The target was a DUF2924 domain-containing protein from Pseudoroseomonas.

Target sequence: MSDLKNSTADFTDDGAWMRSQLERIGETQAGLARFLQRNGDNRELTNIERSIRRMTAGDARVSGEMRAILGILRKRHERAAYQAQFLDWDDVDGVPTATTHDGYTLRITPQKGSRWLAQVDHHGTGYSVTFRPWEASVEKAKAVAMSMLDEARRRPETGR

Starting minibinder sequence: SKEEELKELWKEMQPLHGEIYMLEKMLRNSKMDDDEREKLKKILDRLIALRKKVQDEIDELFDEIMEEFDRDDDDDDDDDDRRRRR

Structure prediction before any mutation:
Amino acid sequence: MSDLKNSTADFTDDGAWMRSQLERIGETQAGLARFLQRNGDNRELTNIERSIRRMTAGDARVSGEMRAILGILRKRHERAAYQAQFLDWDDVDGVPTATTHDGYTLRITPQKGSRWLAQVDHHGTGYSVTFRPWEASVEKAKAVAMSMLDEARRRPETGR
Amino acid sequence: SKEEELKELWKEMQPLHGEIYMLEKMLRNSKMDDDEREKLKKILDRLIALRKKVQDEIDELFDEIMEEFDRDDDDDDDDDDRRRRR
Repeated sequence: MSDLKNSTADFTDDGAWMRSQLERIGETQAGLARFLQRNGDNRELTNIERSIRRMTAGDARVSGEMRAILGILRKRHERAAYQAQFLDWDDVDGVPTATTHDGYTLRITPQKGSRWLAQVDHHGTGYSVTFRPWEASVEKAKAVAMSMLDEARRRPETGR
Repeated sequence: SKEEELKELWKEMQPLHGEIYMLEKMLRNSKMDDDEREKLKKILDRLIALRKKVQDEIDELFDEIMEEFDRDDDDDDDDDDRRRRR
């Protein structure tokens, strides 16, 4: 009978799929947990993070709700990818670099192992955020940098 | 096309980001007299409202473009195995 398969429920395929989706969209497990909490999940953040860890580890099924949420985040990433092509990217010493009129610099630094580091810095305020290197195309890393820029712009300064 | 329209709205948005940043930076200057500060605040408020209006247009147009992509679904996805199985 399939009891062992069902009772020990191997969600390895779900977990691998979910990890792949998070990497494709440039989202961390912690970032996903914060997104859920901001969007109506009433649980403590640590409990949300634990649930996400179980799904990505293959210890729990990836629910239909989670698949829908990952779909939303993928669309946001696709929007960032589309808009990133409007930036004026220039190679600065082998590093694709873009600057904005409001003082941001986006850099996509190549790393070993076909990995790319996405960075967004703001000269005037010292703001700096870096996404961890992962196996991705330069185009996907540009999308992550654009998404990080969008998020930075949504954070109001004092008096805004 | 809608894509060209989006690109033009995007281009309009970039100077707005810059102007708002510059005005906010100027308004942090404590040596400005009150009359000039008030004039710059009014300009800043108007630019912020314009930025929001342009951003709303960008958001609407982008949603339209993405709805067309979802509806048309004519491109080859990286993982479009369903078509190959036929």

Every structure and binding outcome described here was predicted computationally, and none was measured.

## Round 1

Lys7→Phe + Trp10→Phe altered the binder's first helix, where Lys7 lay against target Phe86 and Trp10 against target Gln83, Phe86 and Leu87. Placed in the reference (the best design so far, here the starting one), the pair shifted predicted binding sharply for the worse. No reliable binding pose emerged, so neither mutation could be singled out.

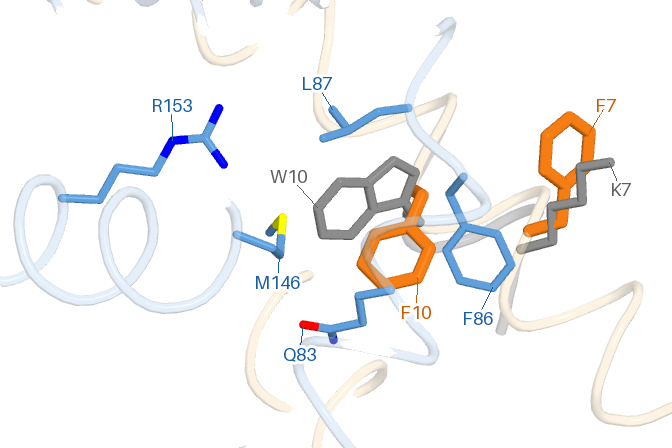
Trp10→Phe and Lys7→Phe are overlaid on the earlier pose near target Phe86 and Leu87, with old side chains gray, new ones orange and target residues blue. Each close-up shows one of several predicted models, with close polar atoms joined by dashes; the text follows the consensus of the predictions, so the two can differ.

## Round 2

Lys7→Leu + Gln14→Tyr replaced the lysine beside target Phe86 and a glutamine that touched target His101 and hydrogen-bonded to target Arg153. In silico, the variant looked like a major downgrade. Its placement was uncertain, but tyrosine may have been unable to reproduce the glutamine's hydrogen bond.

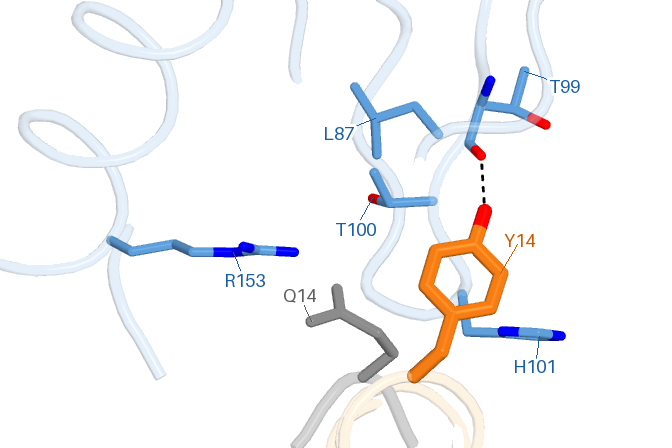
Gln14→Tyr is shown with target His101 and Arg153.

## Round 3

Leu6→Val + Glu24→Arg + Ile58→Ala + Phe62→Tyr spanned two helices. In the first, Leu6 contacted target Tyr82 and Phe86, and Glu24 formed a salt bridge with target Arg160. In the second, Ile58 grazed target Gln83, and Phe62 rested on target Arg79 and Tyr82. The set seemed to hurt predicted binding. No dependable complex resulted, although shortening Leu6 and Ile58 could have loosened the hydrophobic packing.

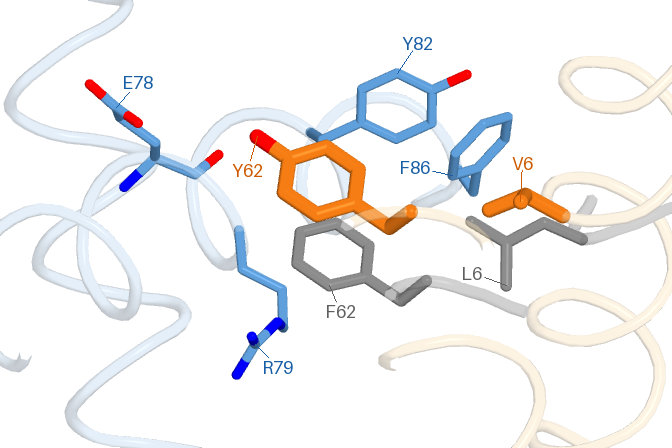
Phe62→Tyr and Leu6→Val are shown with target Arg79, Tyr82 and Phe86.

## Round 4

In Lys7→Met + Pro15→Tyr + Gly18→His + Gln55→Tyr, the original lysine met target Phe86, Pro15 and Gly18 brushed target His101, and Gly18 also skimmed target Asp102. Gln55 had no lasting target contact. The combination lowered predicted affinity and left the pose unresolved. Rings at positions 15 and 18 may have crowded the target loop carrying His101 and Asp102.

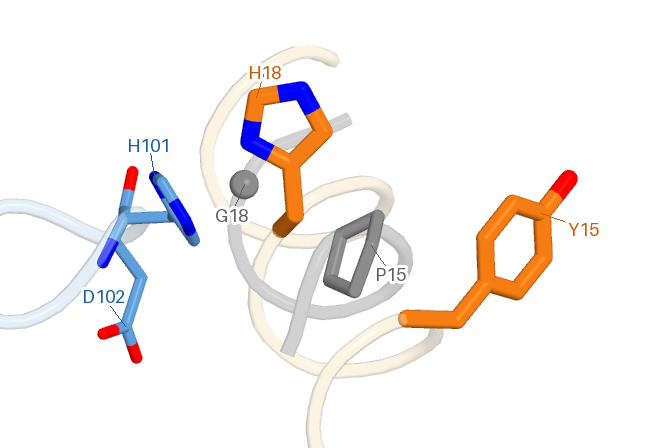
Gly18→His and Pro15→Tyr are shown with target His101 and Asp102.

## Round 5

Phe62→Trp + Asp70→Tyr changed the second helix, where Phe62 lay on target Arg79 and Tyr82 and Asp70 made no stable target contact. The pair appeared neutral in the predictions and was not retained. In a shifted pose, Trp62 kept both contacts and added target Glu78, while Tyr70 grazed target Lys75 and Glu78. The site thus seemed to accommodate a larger aromatic ring without rewarding it.

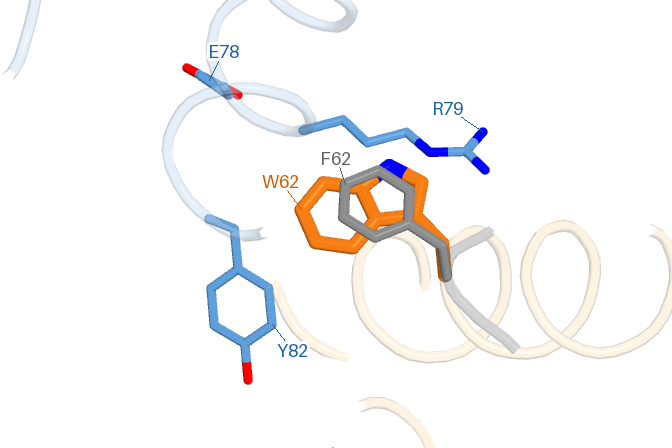
Phe62→Trp is shown with target Glu78, Arg79 and Tyr82.

## Round 6

Glu3→Asn + Gln14→Val + Phe62→Tyr affected two residues that touched target Tyr82, Glu3 and Phe62, and the glutamine bonded to target Arg153. Predicted binding trailed far behind that of the reference. The variant had no credible pose. Valine cannot hydrogen-bond through its side chain and favors helices less than glutamine does, either of which may have contributed.

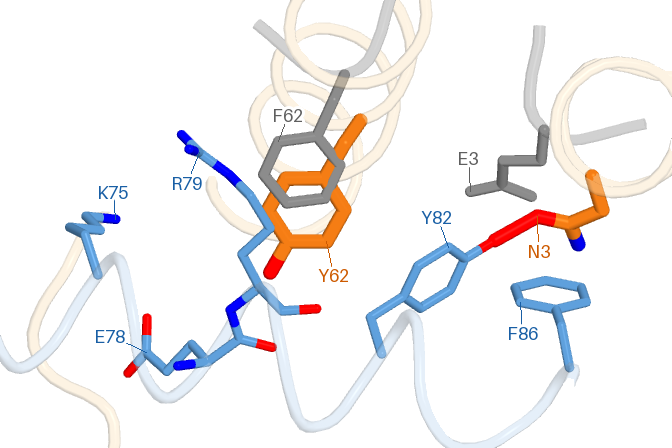
Phe62→Tyr and Glu3→Asn are shown with target Arg79, Tyr82 and Phe86.

## Round 7

Glu3→His + Lys7→Phe + Trp10→Phe repeated the first round's mutations beside target Phe86 and also replaced the glutamate next to target Tyr82. Introduced into the reference, they shifted predicted binding unfavorably. The loss was smaller than in round 1, but neither variant was placed reliably, so this was weak evidence for any benefit from His3.

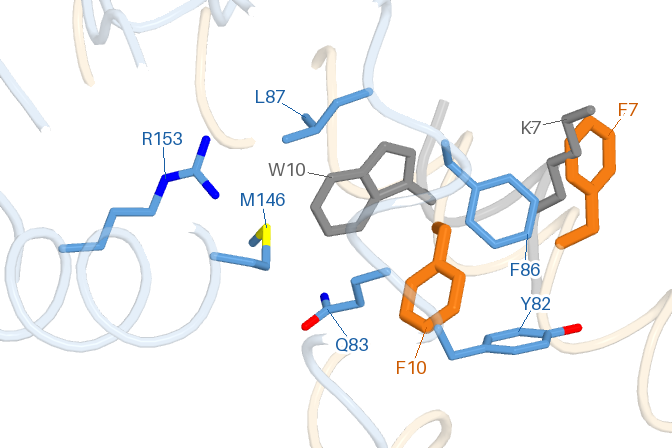
Trp10→Phe and Lys7→Phe are shown with target Tyr82, Gln83, Phe86 and Leu87.

## Round 8

Glu3→Met + Gly18→Ser + Phe62→Tyr altered the Glu3 and Phe62 contacts with target Tyr82, along with the glycine near target His101 and Asp102. Computationally, this looked like a severe downgrade, and no convincing pose was found. Every variant containing Tyr62 had now fared poorly, suggesting that its hydroxyl might be unwelcome, although it was never tested alone.

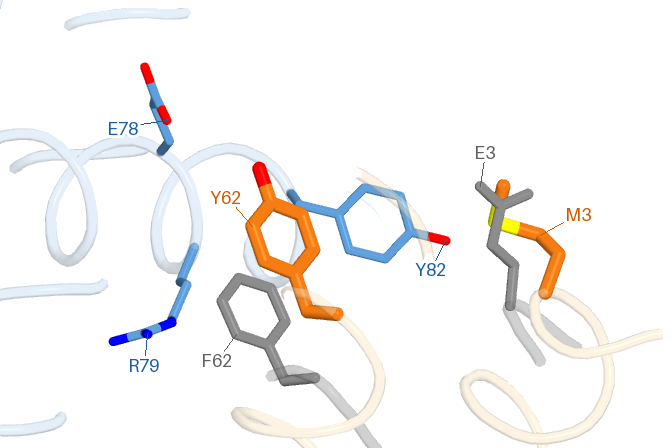
Phe62→Tyr and Glu3→Met are shown with target Glu78, Arg79 and Tyr82.

## Round 9

Gln14→Thr + Leu44→Gln replaced the hydrogen-bond partner of target Arg153 and a second-helix leucine that only brushed target Arg160. The pair seemed to harm modelled binding. The pose was indeterminate, but threonine, though polar, may have been too short to reach the arginine. A glutamine at position 44 could also have weakened packing between the binder's helices.

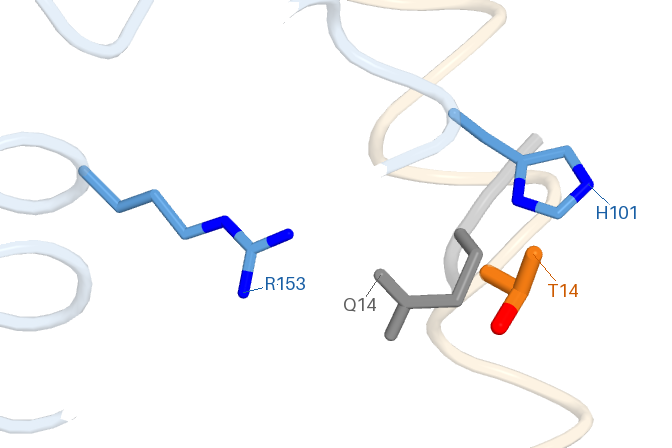
Gln14→Thr is shown with target His101 and Arg153.

## Round 10

Tyr21→Leu + Glu24→Arg + Phe62→Leu + Asp79→Pro involved widely separated sites. Binder Tyr21 contacted target Asp102 and His122, Glu24 paired with target Arg160, Phe62 covered target Arg79 and Tyr82, and Asp79, in a binder loop, grazed target Arg24. Together the mutations greatly lowered predicted affinity. With no trustworthy pose, one could only suspect that the leucines were poor substitutes for two flat aromatic faces.

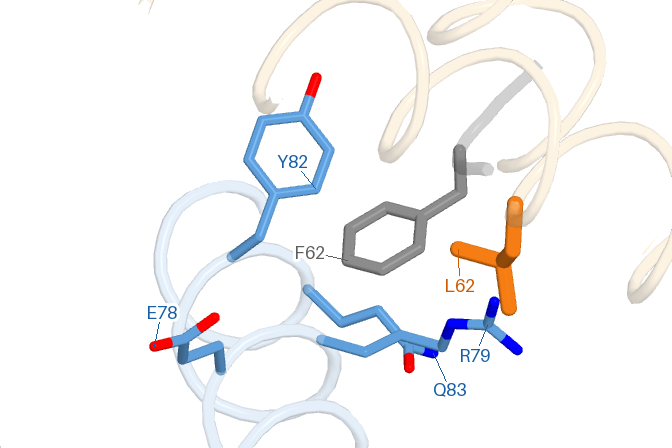
Phe62→Leu is shown with target Arg79 and Tyr82.

## Round 11

Leu6→Arg + Lys7→Ala changed adjacent binder residues that both touched target Phe86, with Leu6 also meeting target Tyr82. The pair appeared to compromise predicted binding severely, and the binder found no well-defined position. A charged group may have suited this aromatic patch poorly, while alanine lacked the long hydrocarbon stem with which lysine can lie against a ring.

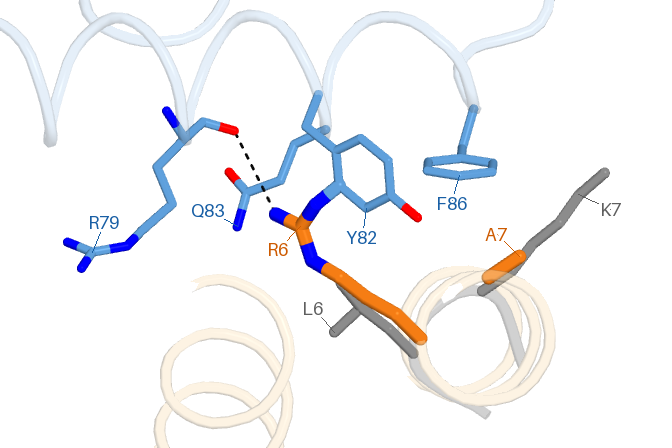
Leu6→Arg and Lys7→Ala are shown with target Tyr82 and Phe86.

## Round 12

Glu3→Gln + Lys7→Met + Gly18→Ser replaced residues facing target Tyr82, Phe86 and the His101 loop, respectively. Computed binding fell short of the reference's, again without a secure pose. The original contacts offered no clear explanation for the cost of such modest changes.

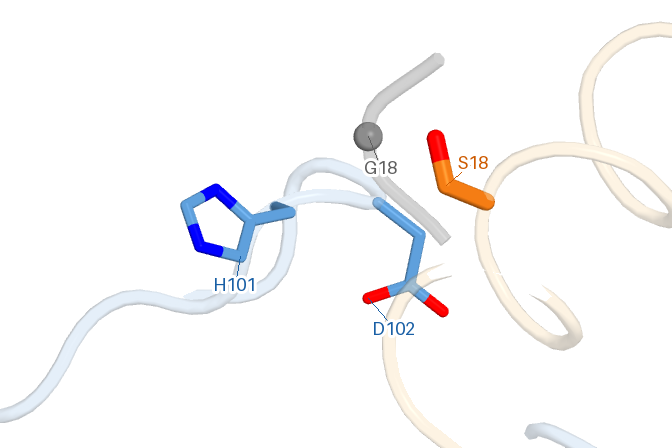
Gly18→Ser is shown with target His101 and Asp102.

## Round 13

Asp59→Glu + Phe62→Asn + Asp70→Glu lay in the second helix. Asp59 formed a salt bridge with target Arg79, Phe62 contacted that arginine and target Tyr82, and Asp70 had no steady partner. In the reference background, they shifted predicted binding strongly downward. No pose could be assigned with confidence. Since both glutamates preserved charge, loss of the ring at position 62 was the likeliest cause.

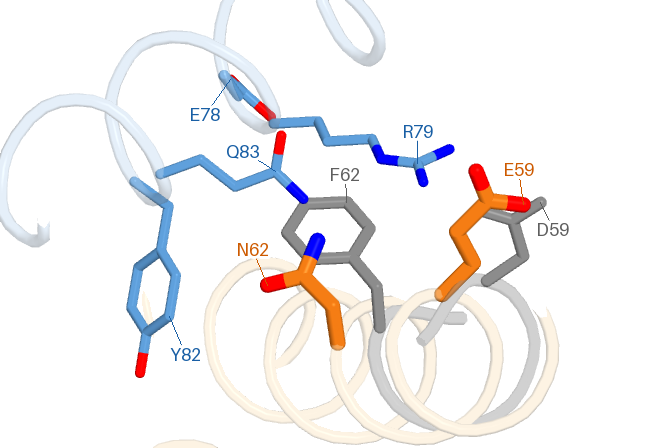
Phe62→Asn and Asp59→Glu are overlaid on the earlier pose with target Arg79 and Tyr82.

## Round 14

Gln14→His + Tyr21→His + Phe62→Asp replaced binder residues that contacted target His101 and Arg153, Asp102 and His122, and Arg79 and Tyr82, respectively. Evaluated in silico, the variant looked like a large step down and had no reliable pose. Aspartate might have paired with target Arg79, but it probably could not replace the ring's nonpolar packing.

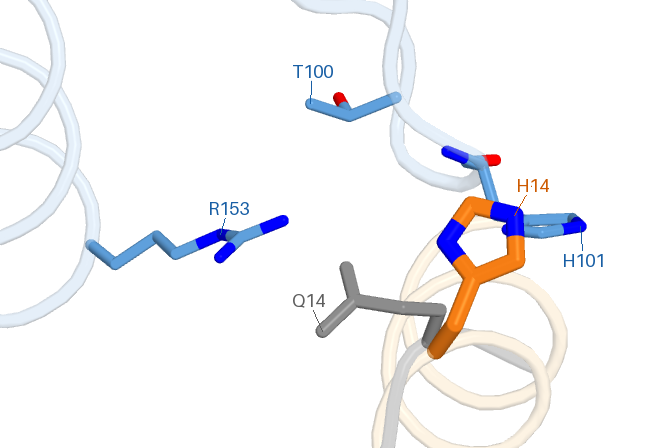
Gln14→His is overlaid on the earlier pose with target His101 and Arg153.

## Round 15

Leu6→Tyr + Arg82→Ala changed the leucine lying on target Tyr82 and Phe86 and an arginine in the binder's third helix with no persistent target contact. The pair seemed to help predicted binding and was carried into a new reference.

Tyr6 retained both aromatic neighbors and also packed against target Gln83, forming a hydrogen bond with it. Ala82 remained clear of the target. Tyrosine was therefore the more plausible contributor, though not tested alone: unlike valine or arginine, it offered a broad aromatic face tipped with a hydroxyl.

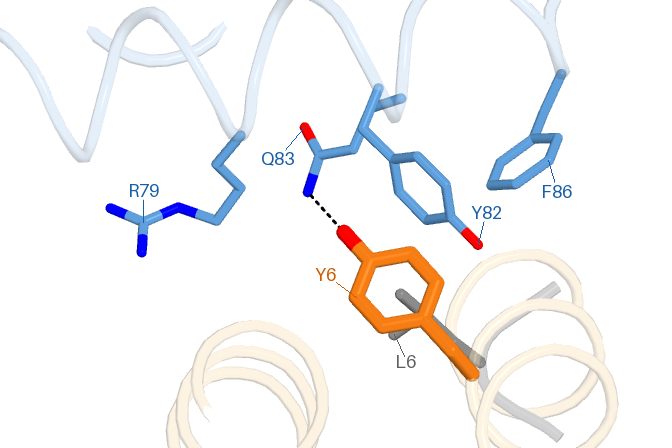
Leu6→Tyr is shown with target Tyr82, Gln83 and Phe86.

## Round 16

His17→Trp + Glu24→Arg + Asp81→Ile + Arg85→Val altered the first and third helices. His17 touched target Asp102 and Arg153, hydrogen-bonding to the latter, and Glu24 lay against target Arg160. Asp81 and Arg85 had no steady target contacts. The combination raised predicted affinity and became the reference.

The pose shifted, and Trp17 kept both neighbors without the hydrogen bond, perhaps compensating through broader contact between its indole and the arginine. Binder Arg24 sat near the like-charged target Arg160, which could hardly explain a gain, while Ile81 and Val85 still did not engage the target. Arg24 had also appeared in two unfavorable variants, so its own effect remained uncertain.

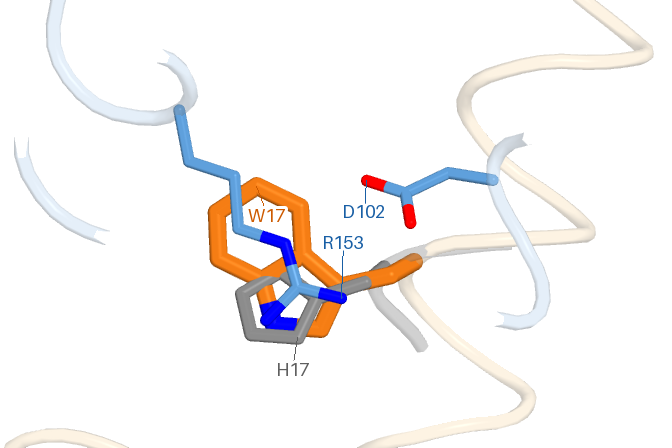
His17→Trp is shown with target Asp102 and Arg153.

## Round 17

Trp10→Phe + Pro15→Arg + Asp80→Pro replaced the tryptophan on target Gln83, Phe86 and Leu87, the proline now resting on target His101, and a third-helix aspartate without a regular partner. The set appeared to boost predicted binding, and all three mutations were kept.

In another shifted pose, Phe10 preserved the tryptophan's contacts and reached target Met146. Arg15 only skimmed target His101, and Pro80 made no steady contact. Binder Gln14 regained its hydrogen bond to target Arg153, and binder Ile65 came to rest on target Tyr82. Removing a helical proline may have helped the binder settle. The earlier losses with Phe10 might have reflected the accompanying Phe7 or the different background.

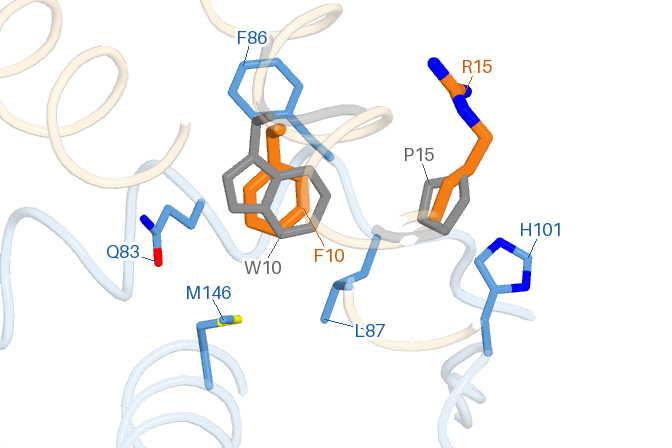
Trp10→Phe and Pro15→Arg are shown with target Phe86, Leu87, His101 and Met146.

## Round 18

Lys7→Tyr + Trp17→Met replaced the lysine on target Phe86 and the tryptophan on target Asp102 and Arg153. Predicted binding trailed that of the reference, which was retained. Both new residues kept the same partners, but the pose moved and binder Arg24 lost a salt bridge that it made with target Glu157 in the reference. That loss, or methionine's lack of a flat face against Arg153, may have accounted for the decline.

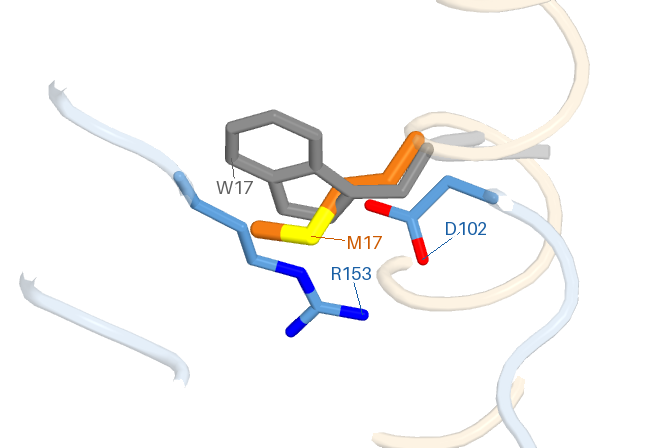
Trp17→Met is shown with target Asp102 and Arg153.

## The final design

The best design was that of round 17, which combined the mutations of rounds 15, 16 and 17. It was predicted to bind far better than the starting design, with a confidently modelled interface.

Final sequence: SKEEEYKELFKEMQRLWGEIYMLRKMLRNSKMDDDEREKLKKILDRLIALRKKVQDEIDELFDEIMEEFDRDDDDDDDDPIARRVR

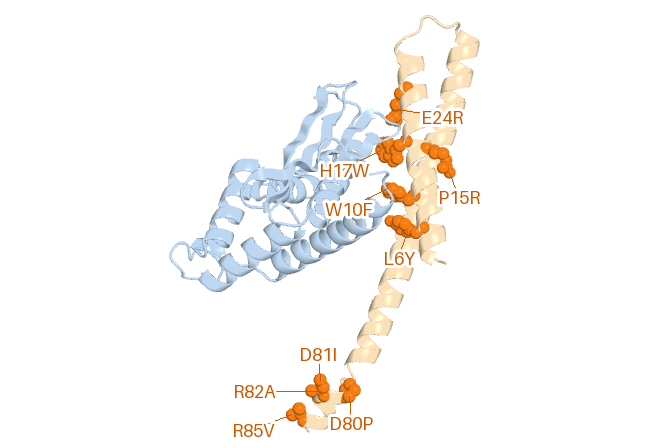
The final complex is shown with the target pale blue, the binder pale orange and side chains differing from the start as orange spheres.

## What the predictions favored

The predictions favored aromatic side chains against the target helix bearing Tyr82, Gln83 and Phe86. Binder Tyr6 packed on all three and hydrogen-bonded to Gln83, Phe10 extended the patch to target Leu87 and Met146, and Phe62 covered target Glu78, Arg79 and Tyr82, where tryptophan also seemed tolerable. Binder Glu3, Lys7 and Ile65 completed this surface. Further along the first helix, the preferred arrangement had Gln14 hydrogen-bonded to target Arg153, Trp17 against target Asp102 and Arg153, and Tyr21 against target Asp102 and His122. Complementary charges bordered these contacts, with binder Arg24, Asp59 and Asp63 pairing with target Glu157, Arg79 and Lys75, respectively.

The predictions disfavored variants with valine or arginine at binder position 6, with tyrosine or a nonaromatic residue at 62, or with any tested replacement of Glu3, Lys7, Gln14, Gly18 or Tyr21. Because every mutation was made alongside others, these preferences were firmer for the combinations than for any single residue.